The binder covers a patch of a MoaD/ThiS family protein from Moraxella, made up of one face of a helix, the loop that follows it, a short stretch of strand and a second loop. The binder is a nanobody, and residues are numbered sequentially along each chain, without an antibody numbering scheme.

Target: MPSTKTLEILYFASLAEQAGKDAETIRFDGDTLTELYQYLHNQYGFNLATNKLAVAINHEITHWQSTIHDGDTVAFVPPCGRRLNQWQIYIKAHPPLH

Starting nanobody: EVQLVESGGGLVQAGGSLRLSCAASGFTLSDYDTYWYRQAPGKEREWVAAILAWGLTSYADSVKGRFTISRDNSKNTVYLQMNSLKPEDTAVYYCNVQDISGSGTLYNYWGQGTQVTVSS

Predicted complex (target, then binder):
């Protein structure tokens, strides 16, 4: 049985506006980033497809089939011009946790 | 109609190489993230490699340095170059495209798979 995980979620740009917050701690039973994003999409009514987003676990860019674990920090980063610049800003603001 | 067709599998000696292809029809592959998975007999399907729409590549630890994922946009095809093959790489290899649309709908397309057998 999947175990419940405690996650820190970081929202950027239009996702932060749609969620009405920049961050939250949630408990989540699913195993992958895709499952997590679908859950949050249903909760907040996001309008951005996963192929238009960068996603990170613990401040490291990854792919949507990644497995999430208890204690992970997940960031959803919509494009804002060049993706590299947005991640440089993100890294300066959120130093590596692990 | 959306379709993914894998090819290039076969029997190869340990240490050999194969290149798998995943040809897509009905949509533009470069607009989406593409994944390679594999499933050995009696095991769960496992992720092998990814190429994201915007170009990032990523690999499972067990294949890093040996496998390379790439995309040819003119042929609407993703490749998996497999070098230094080991018997443990024996599996059916699947191409997968997944996306959660802007409206929240999950699209999840799989090819039929191509068998890779690595003999010692």

All structures and effects described here are computed, with each interface judged from a predicted complex instead of an experiment.

At the outset, the nanobody's CDR3 lies against the target helix (T34, Y37, Q38, H41) and hydrogen-bonds to the first loop at T50 and N51. CDR1 also touches N51, and CDR2 reaches target A54 and I61. In the second loop, target H63 is surrounded by binder Y35, W47, A50 and L52. Each mutant is compared with the parent sequence, meaning the best design up to that point.

Incorporating I100L in CDR3 is predicted to leave affinity about the same. Leucine gives up isoleucine's contact with target T34 but still rests on Y37, Q38 and T50, and the backbone hydrogen bonds to T50 persist. The site appears to accept either branched aliphatic side chain. The parent sequence stays as it is.

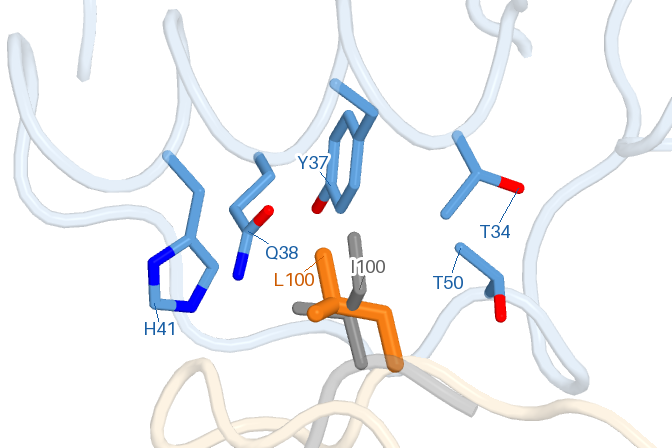
I100L beside target T34, Y37, Q38, H41 and T50, with the old side chain in gray, the new one in orange and target residues in blue. Throughout, dashed lines are the polar contacts of just the one model drawn; the text counts only contacts that most of the models share.

What happens to predicted binding with L52F in CDR2 is that it falls sharply. Leucine packs against target H63, whereas the mutant cannot be placed on the target with confidence. A rigid phenyl ring may be too large for the space around the histidine, though there is no reliable structure to show it. Leucine is retained.

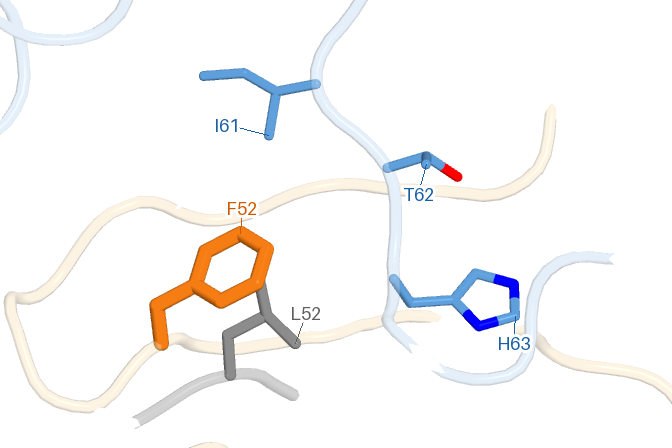
L52F near target I61, T62 and H63.

If L52Q, D99E and S101I are applied together, binding is expected to go down. In the parent sequence, L52 touches target H63, D99 hydrogen-bonds to T50 and N51, and S101 only grazes H41, L48 and A49. The mutant has no dependable pose, and the loss cannot be assigned to any one substitution. None is kept.

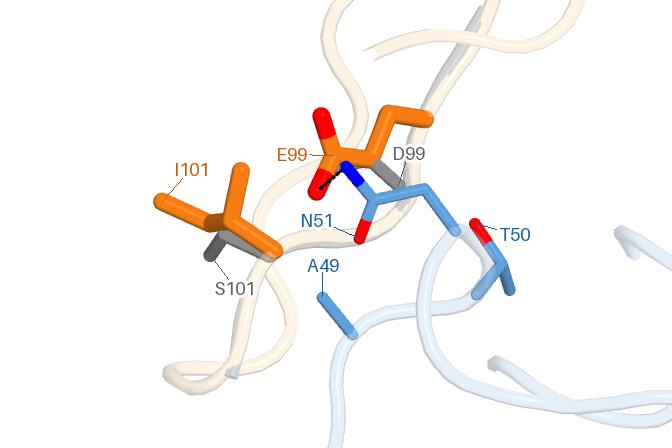
D99E and S101I near target A49, T50 and N51.

Incorporating D31F in CDR1 reduces predicted affinity. The aspartate bonds to target N51 through its backbone, which phenylalanine could in principle also do, yet the modelled complex becomes uncertain. Trading a small charged group for a large hydrophobic one may suit this polar spot poorly. The aspartate stays.

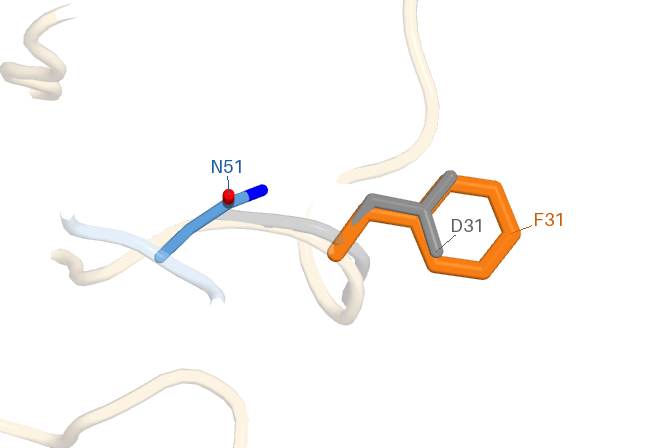
D31F near target N51.

With Y35N in CDR1, modelled binding stays put. Tyrosine lies against target H63 and Q65 and hydrogen-bonds to the backbone of W64. The shorter asparagine only brushes Q65, and binder A50 also loses touch with H63. The contacts do not explain why this costs so little. With no gain, the substitution is set aside.

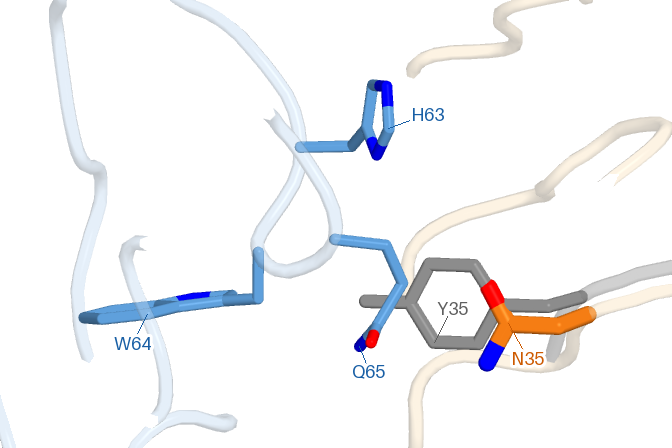
Y35N beside target H63, W64 and Q65.

If D33N, I100L and S101T are applied together, predicted binding goes up. In CDR1, D33 scarcely reaches target W64, while the neutral N33 settles against N51. L100 packs on target Y37, Q38 and now H41, releasing the side-chain contacts with T34 and T50 but holding the backbone bonds to T50. T101 remains peripheral, and binder G104 loses a hydrogen bond to Q38. Since I100L alone made no difference, the gain probably involves the other substitutions or the combination. This mutant becomes the parent sequence.

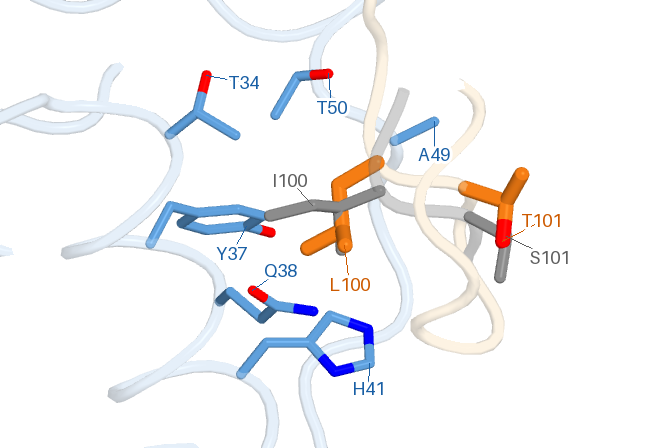
I100L and S101T with target T34, Y37, Q38, H41, A49 and T50.

Incorporating N33H is predicted to reduce affinity greatly. Histidine keeps the contact with target N51 and adds hydrogen bonds to the backbone of T50 and L53. Elsewhere, however, binder A50 and L52 come away from target H63, and Y35 from Q65. The larger ring seems to win its local bonds at the expense of the fit around the second loop. N33 is retained.

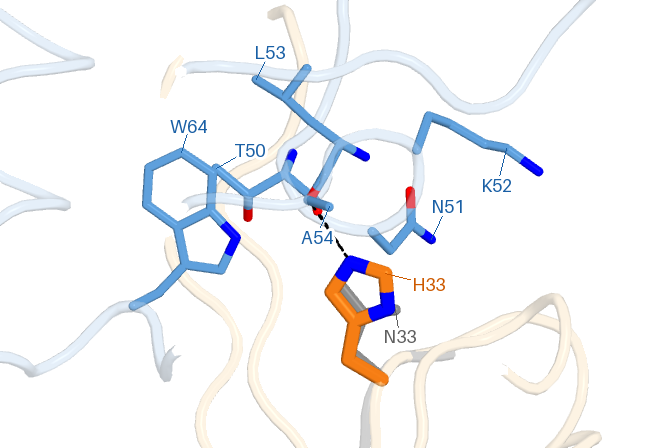
N33H with target T50, N51, K52, L53, A54 and W64, the old binder laid onto the new pose.

What happens to computed binding with S58Y in CDR2 is that it goes down. Serine hardly touches target H63, whereas tyrosine covers I61, T62 and H63 and hydrogen-bonds to the I61 backbone. Meanwhile binder W54 loses target I61, L56 loses T62, and L100 exchanges H41 for T50. The ring may largely be taking over surface that its neighbours already used. Serine stays.

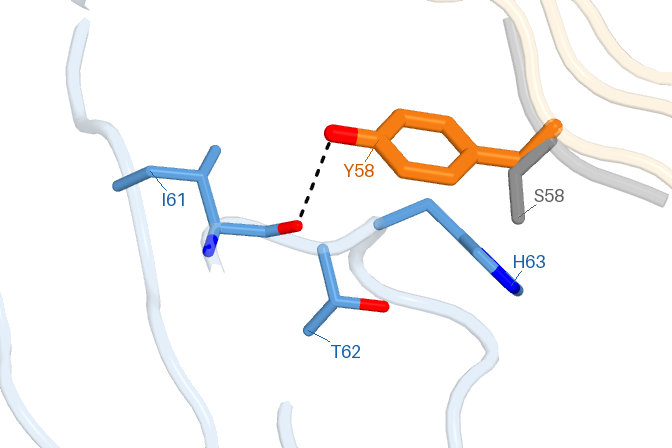
S58Y beside target I61, T62 and H63.

If A50F is applied in CDR2, binding is expected to drop steeply. Alanine's methyl group sits against target H63, and phenylalanine spreads across I61, T62 and H63. New contacts form with target Q65 and P79, but binder L52 loses H63, W54 loses I61 and Y35 loses Q65. A small residue here probably lets the surrounding side chains close around the histidine. The mutant is dropped.

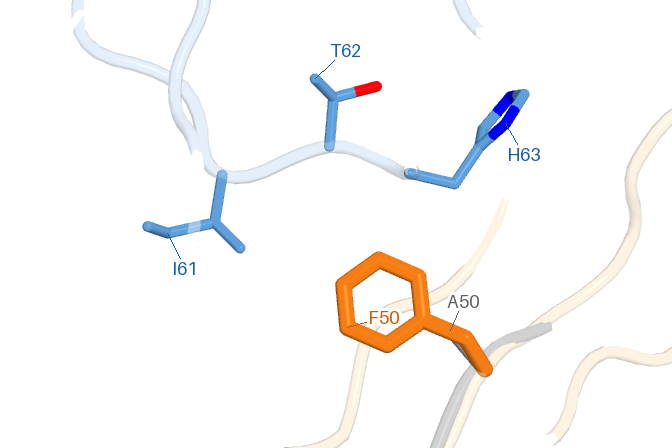
A50F with target I61, T62 and H63, the old binder laid onto the new pose.

Incorporating A53S, S58F and L100I together leaves predicted affinity essentially unaltered. The new serine in CDR2 turns a glancing contact with target N51 into a hydrogen bond to its backbone, and I100 returns to T34 and T50 in place of H41. F58 covers target I61, T62 and H63 and, as with tyrosine, binder W54 and L56 lose their hold on that loop. Gains and losses may cancel, but they cannot be separated. The parent sequence is unchanged.

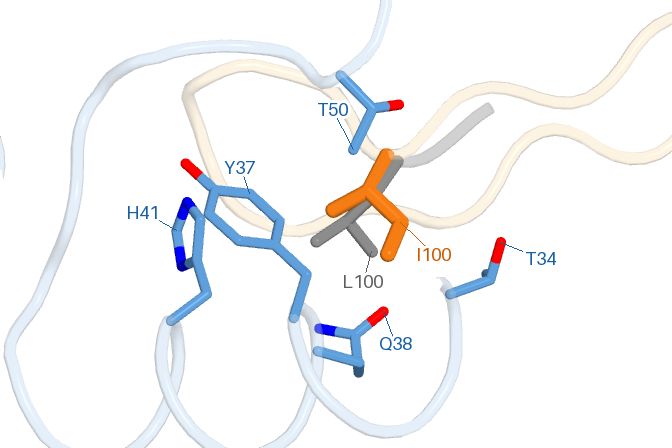
L100I among target T34, Y37, Q38, H41 and T50.

With L100H, modelled binding goes down. The nanobody shifts, and histidine lies against target Y37 and W64, without leucine's contacts to Q38 and H41 or its backbone bonds to T50. Binder A50 also leaves target H63. A flat, polar ring apparently cannot seat this part of CDR3 as leucine and isoleucine do. Leucine remains.

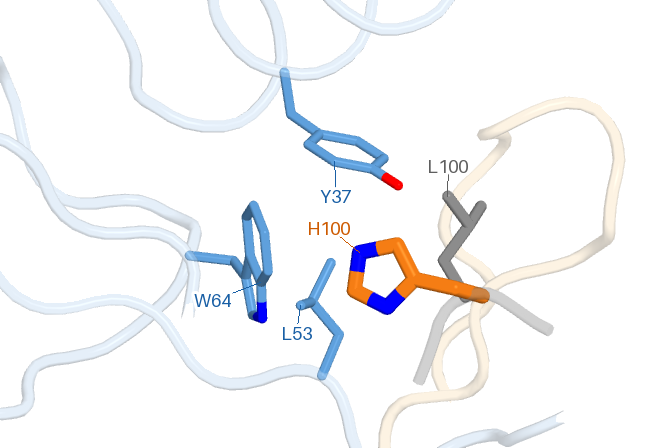
L100H with target Y37, L53 and W64, the old binder laid onto the new pose.

If D31N is applied, predicted binding declines. The backbone hydrogen bond to target N51 is present before and after, so the contacts offer no explanation. Both asparagine and phenylalanine remove a negative charge, which hints that the charge matters, perhaps at longer range. D31 is kept.

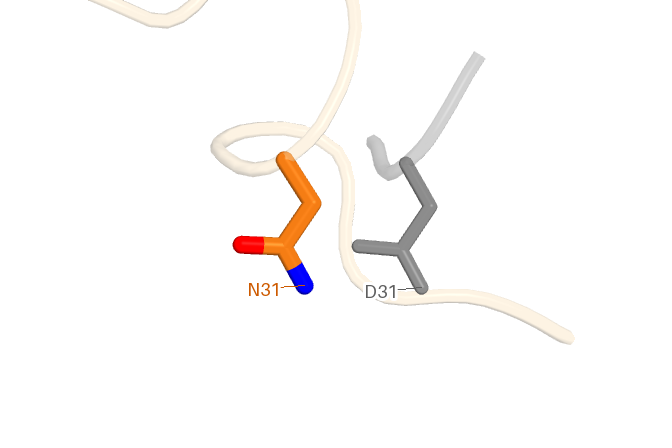
D31N, with no target residue close enough to be drawn.

Incorporating W54L in CDR2 is predicted to boost affinity. Tryptophan rests on target A54 and I61. Leucine lets go of I61 and nestles among target K52, L53, A54, P79 and L84, a mostly nonpolar group to which lysine can contribute its hydrocarbon stem. The smaller, more flexible side chain probably fits where the broad indole cannot. This mutant becomes the parent sequence.

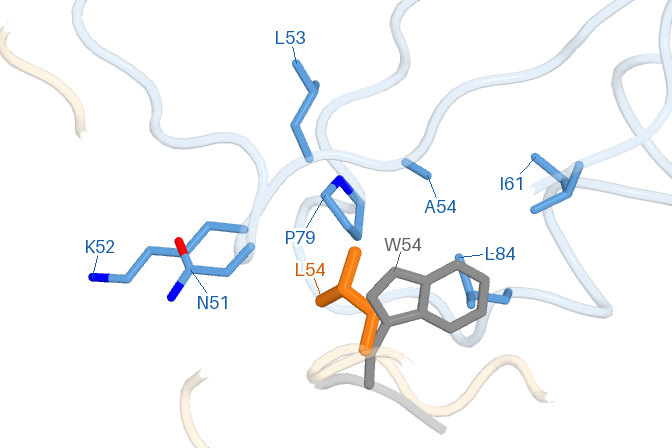
W54L among target N51, K52, L53, A54, I61, P79 and L84.

What happens to predicted binding with Y35N, L54I and D99S together is that it falls a long way. Isoleucine, which branches nearer the backbone, reaches only target K52 and A54, missing L53, P79 and L84. S99 lacks aspartate's hydrogen bonds to T50 and N51, while N35 barely meets H63, and binder A50 and L52 lose that histidine too. Y35N was tolerated alone in an earlier parent sequence, but with several regions loosened at once no single cause can be named. None of these is carried forward.

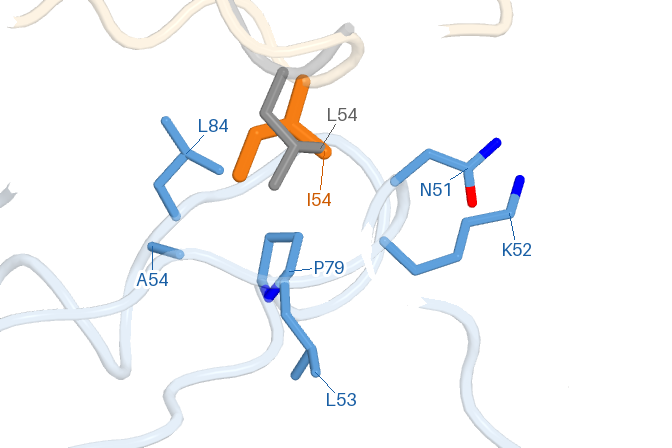
L54I beside target N51, K52, L53, A54, P79 and L84.

If G102D is applied in CDR3, binding is expected to stay flat. The backbone hydrogen bond to target H41 survives, and the new side chain leans on L48. There is evidently room for it, but a carboxylate probably gains little from a hydrocarbon neighbour. Glycine stays.

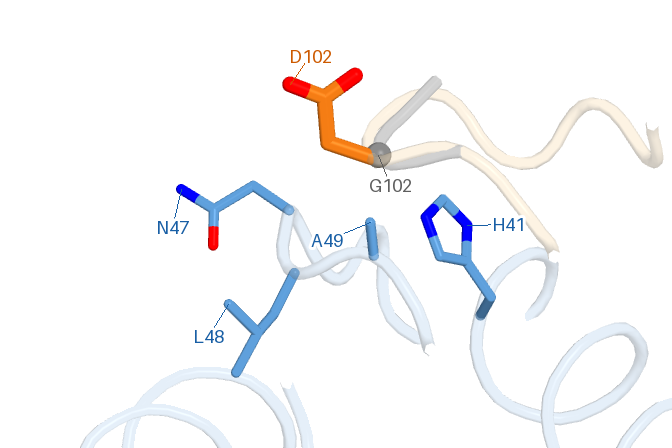
G102D near target H41, N47, L48 and A49.

Incorporating D99G makes little difference to computed affinity. Glycine gives up the hydrogen bonds to target T50 and N51, and binder Y35 loses H63. In return, binder G104 and L106 engage target Q38, and the binder's framework Y37 bonds to target Q65. These contacts may compensate, and the aspartate seems less essential than its bonding suggests. The parent sequence keeps D99.

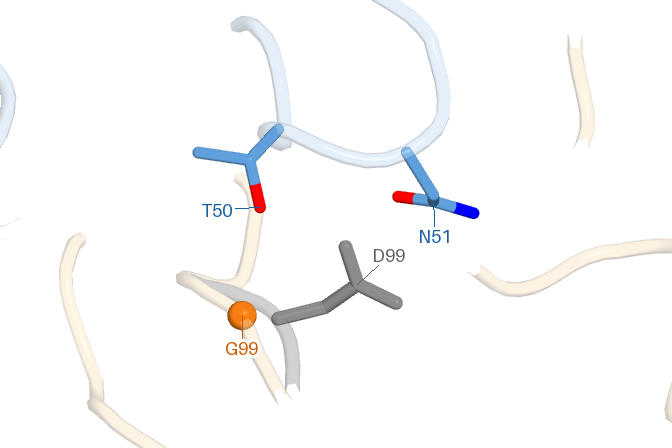
D99G beside target T50 and N51.

With G104H in CDR3, predicted binding goes down sharply. Glycine lies at the fringe of target Q38 and H41. Histidine only skims Q38, and the nanobody adopts a different pose. The loop may depend on glycine's small size or backbone freedom, despite its slight contact with the target. The substitution is not kept.

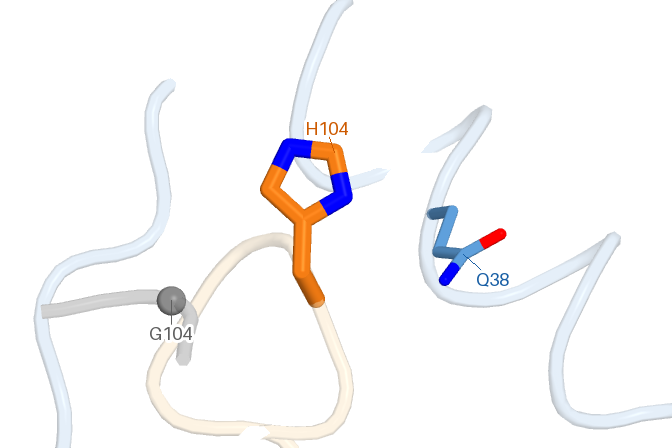
G104H near target Q38, the old binder laid onto the new pose.

The best design overall carries D33N, W54L, I100L and S101T. It is predicted to bind far better than the starting nanobody, although its modelled interface is only moderately confident.

Final nanobody: EVQLVESGGGLVQAGGSLRLSCAASGFTLSDYNTYWYRQAPGKEREWVAAILALGLTSYADSVKGRFTISRDNSKNTVYLQMNSLKPEDTAVYYCNVQDLTGSGTLYNYWGQGTQVTVSS

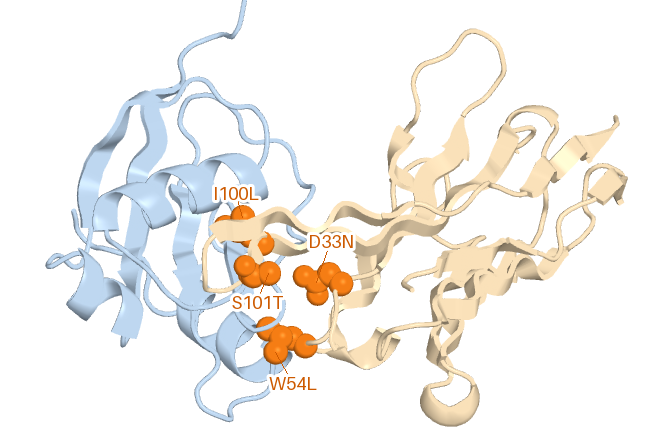
The final complex, with the target in pale blue, the binder in pale orange and the side chains that differ from the start as orange spheres.

For this target, the predictions favor compact aliphatic side chains at the main packing sites. Leucine at binder position 54 suits the patch formed by target K52, L53, A54, P79 and L84, and is the one substitution shown to help on its own. Leucine or isoleucine at position 100 fits against target Y37 and Q38 while the backbone bonds to T50. Around target H63, the models prefer small A50 and medium-sized L52, alongside W47. Next to target N51, they favor aspartate at binder position 31 and asparagine over histidine at 33. Glycine is best left at 104, whereas positions 35, 99 and 102 each tolerate a single substitution without benefit.

The predictions mainly discourage added bulk: phenylalanine at binder positions 31, 50 or 52, tyrosine at 58, and histidine at 33, 100 or 104. They also caution against shortening 35 and 99 while reshaping 54. Several larger residues make new contacts and still fare worse, so a substitution is most promising when it improves its own fit and leaves its neighbours seated on the target.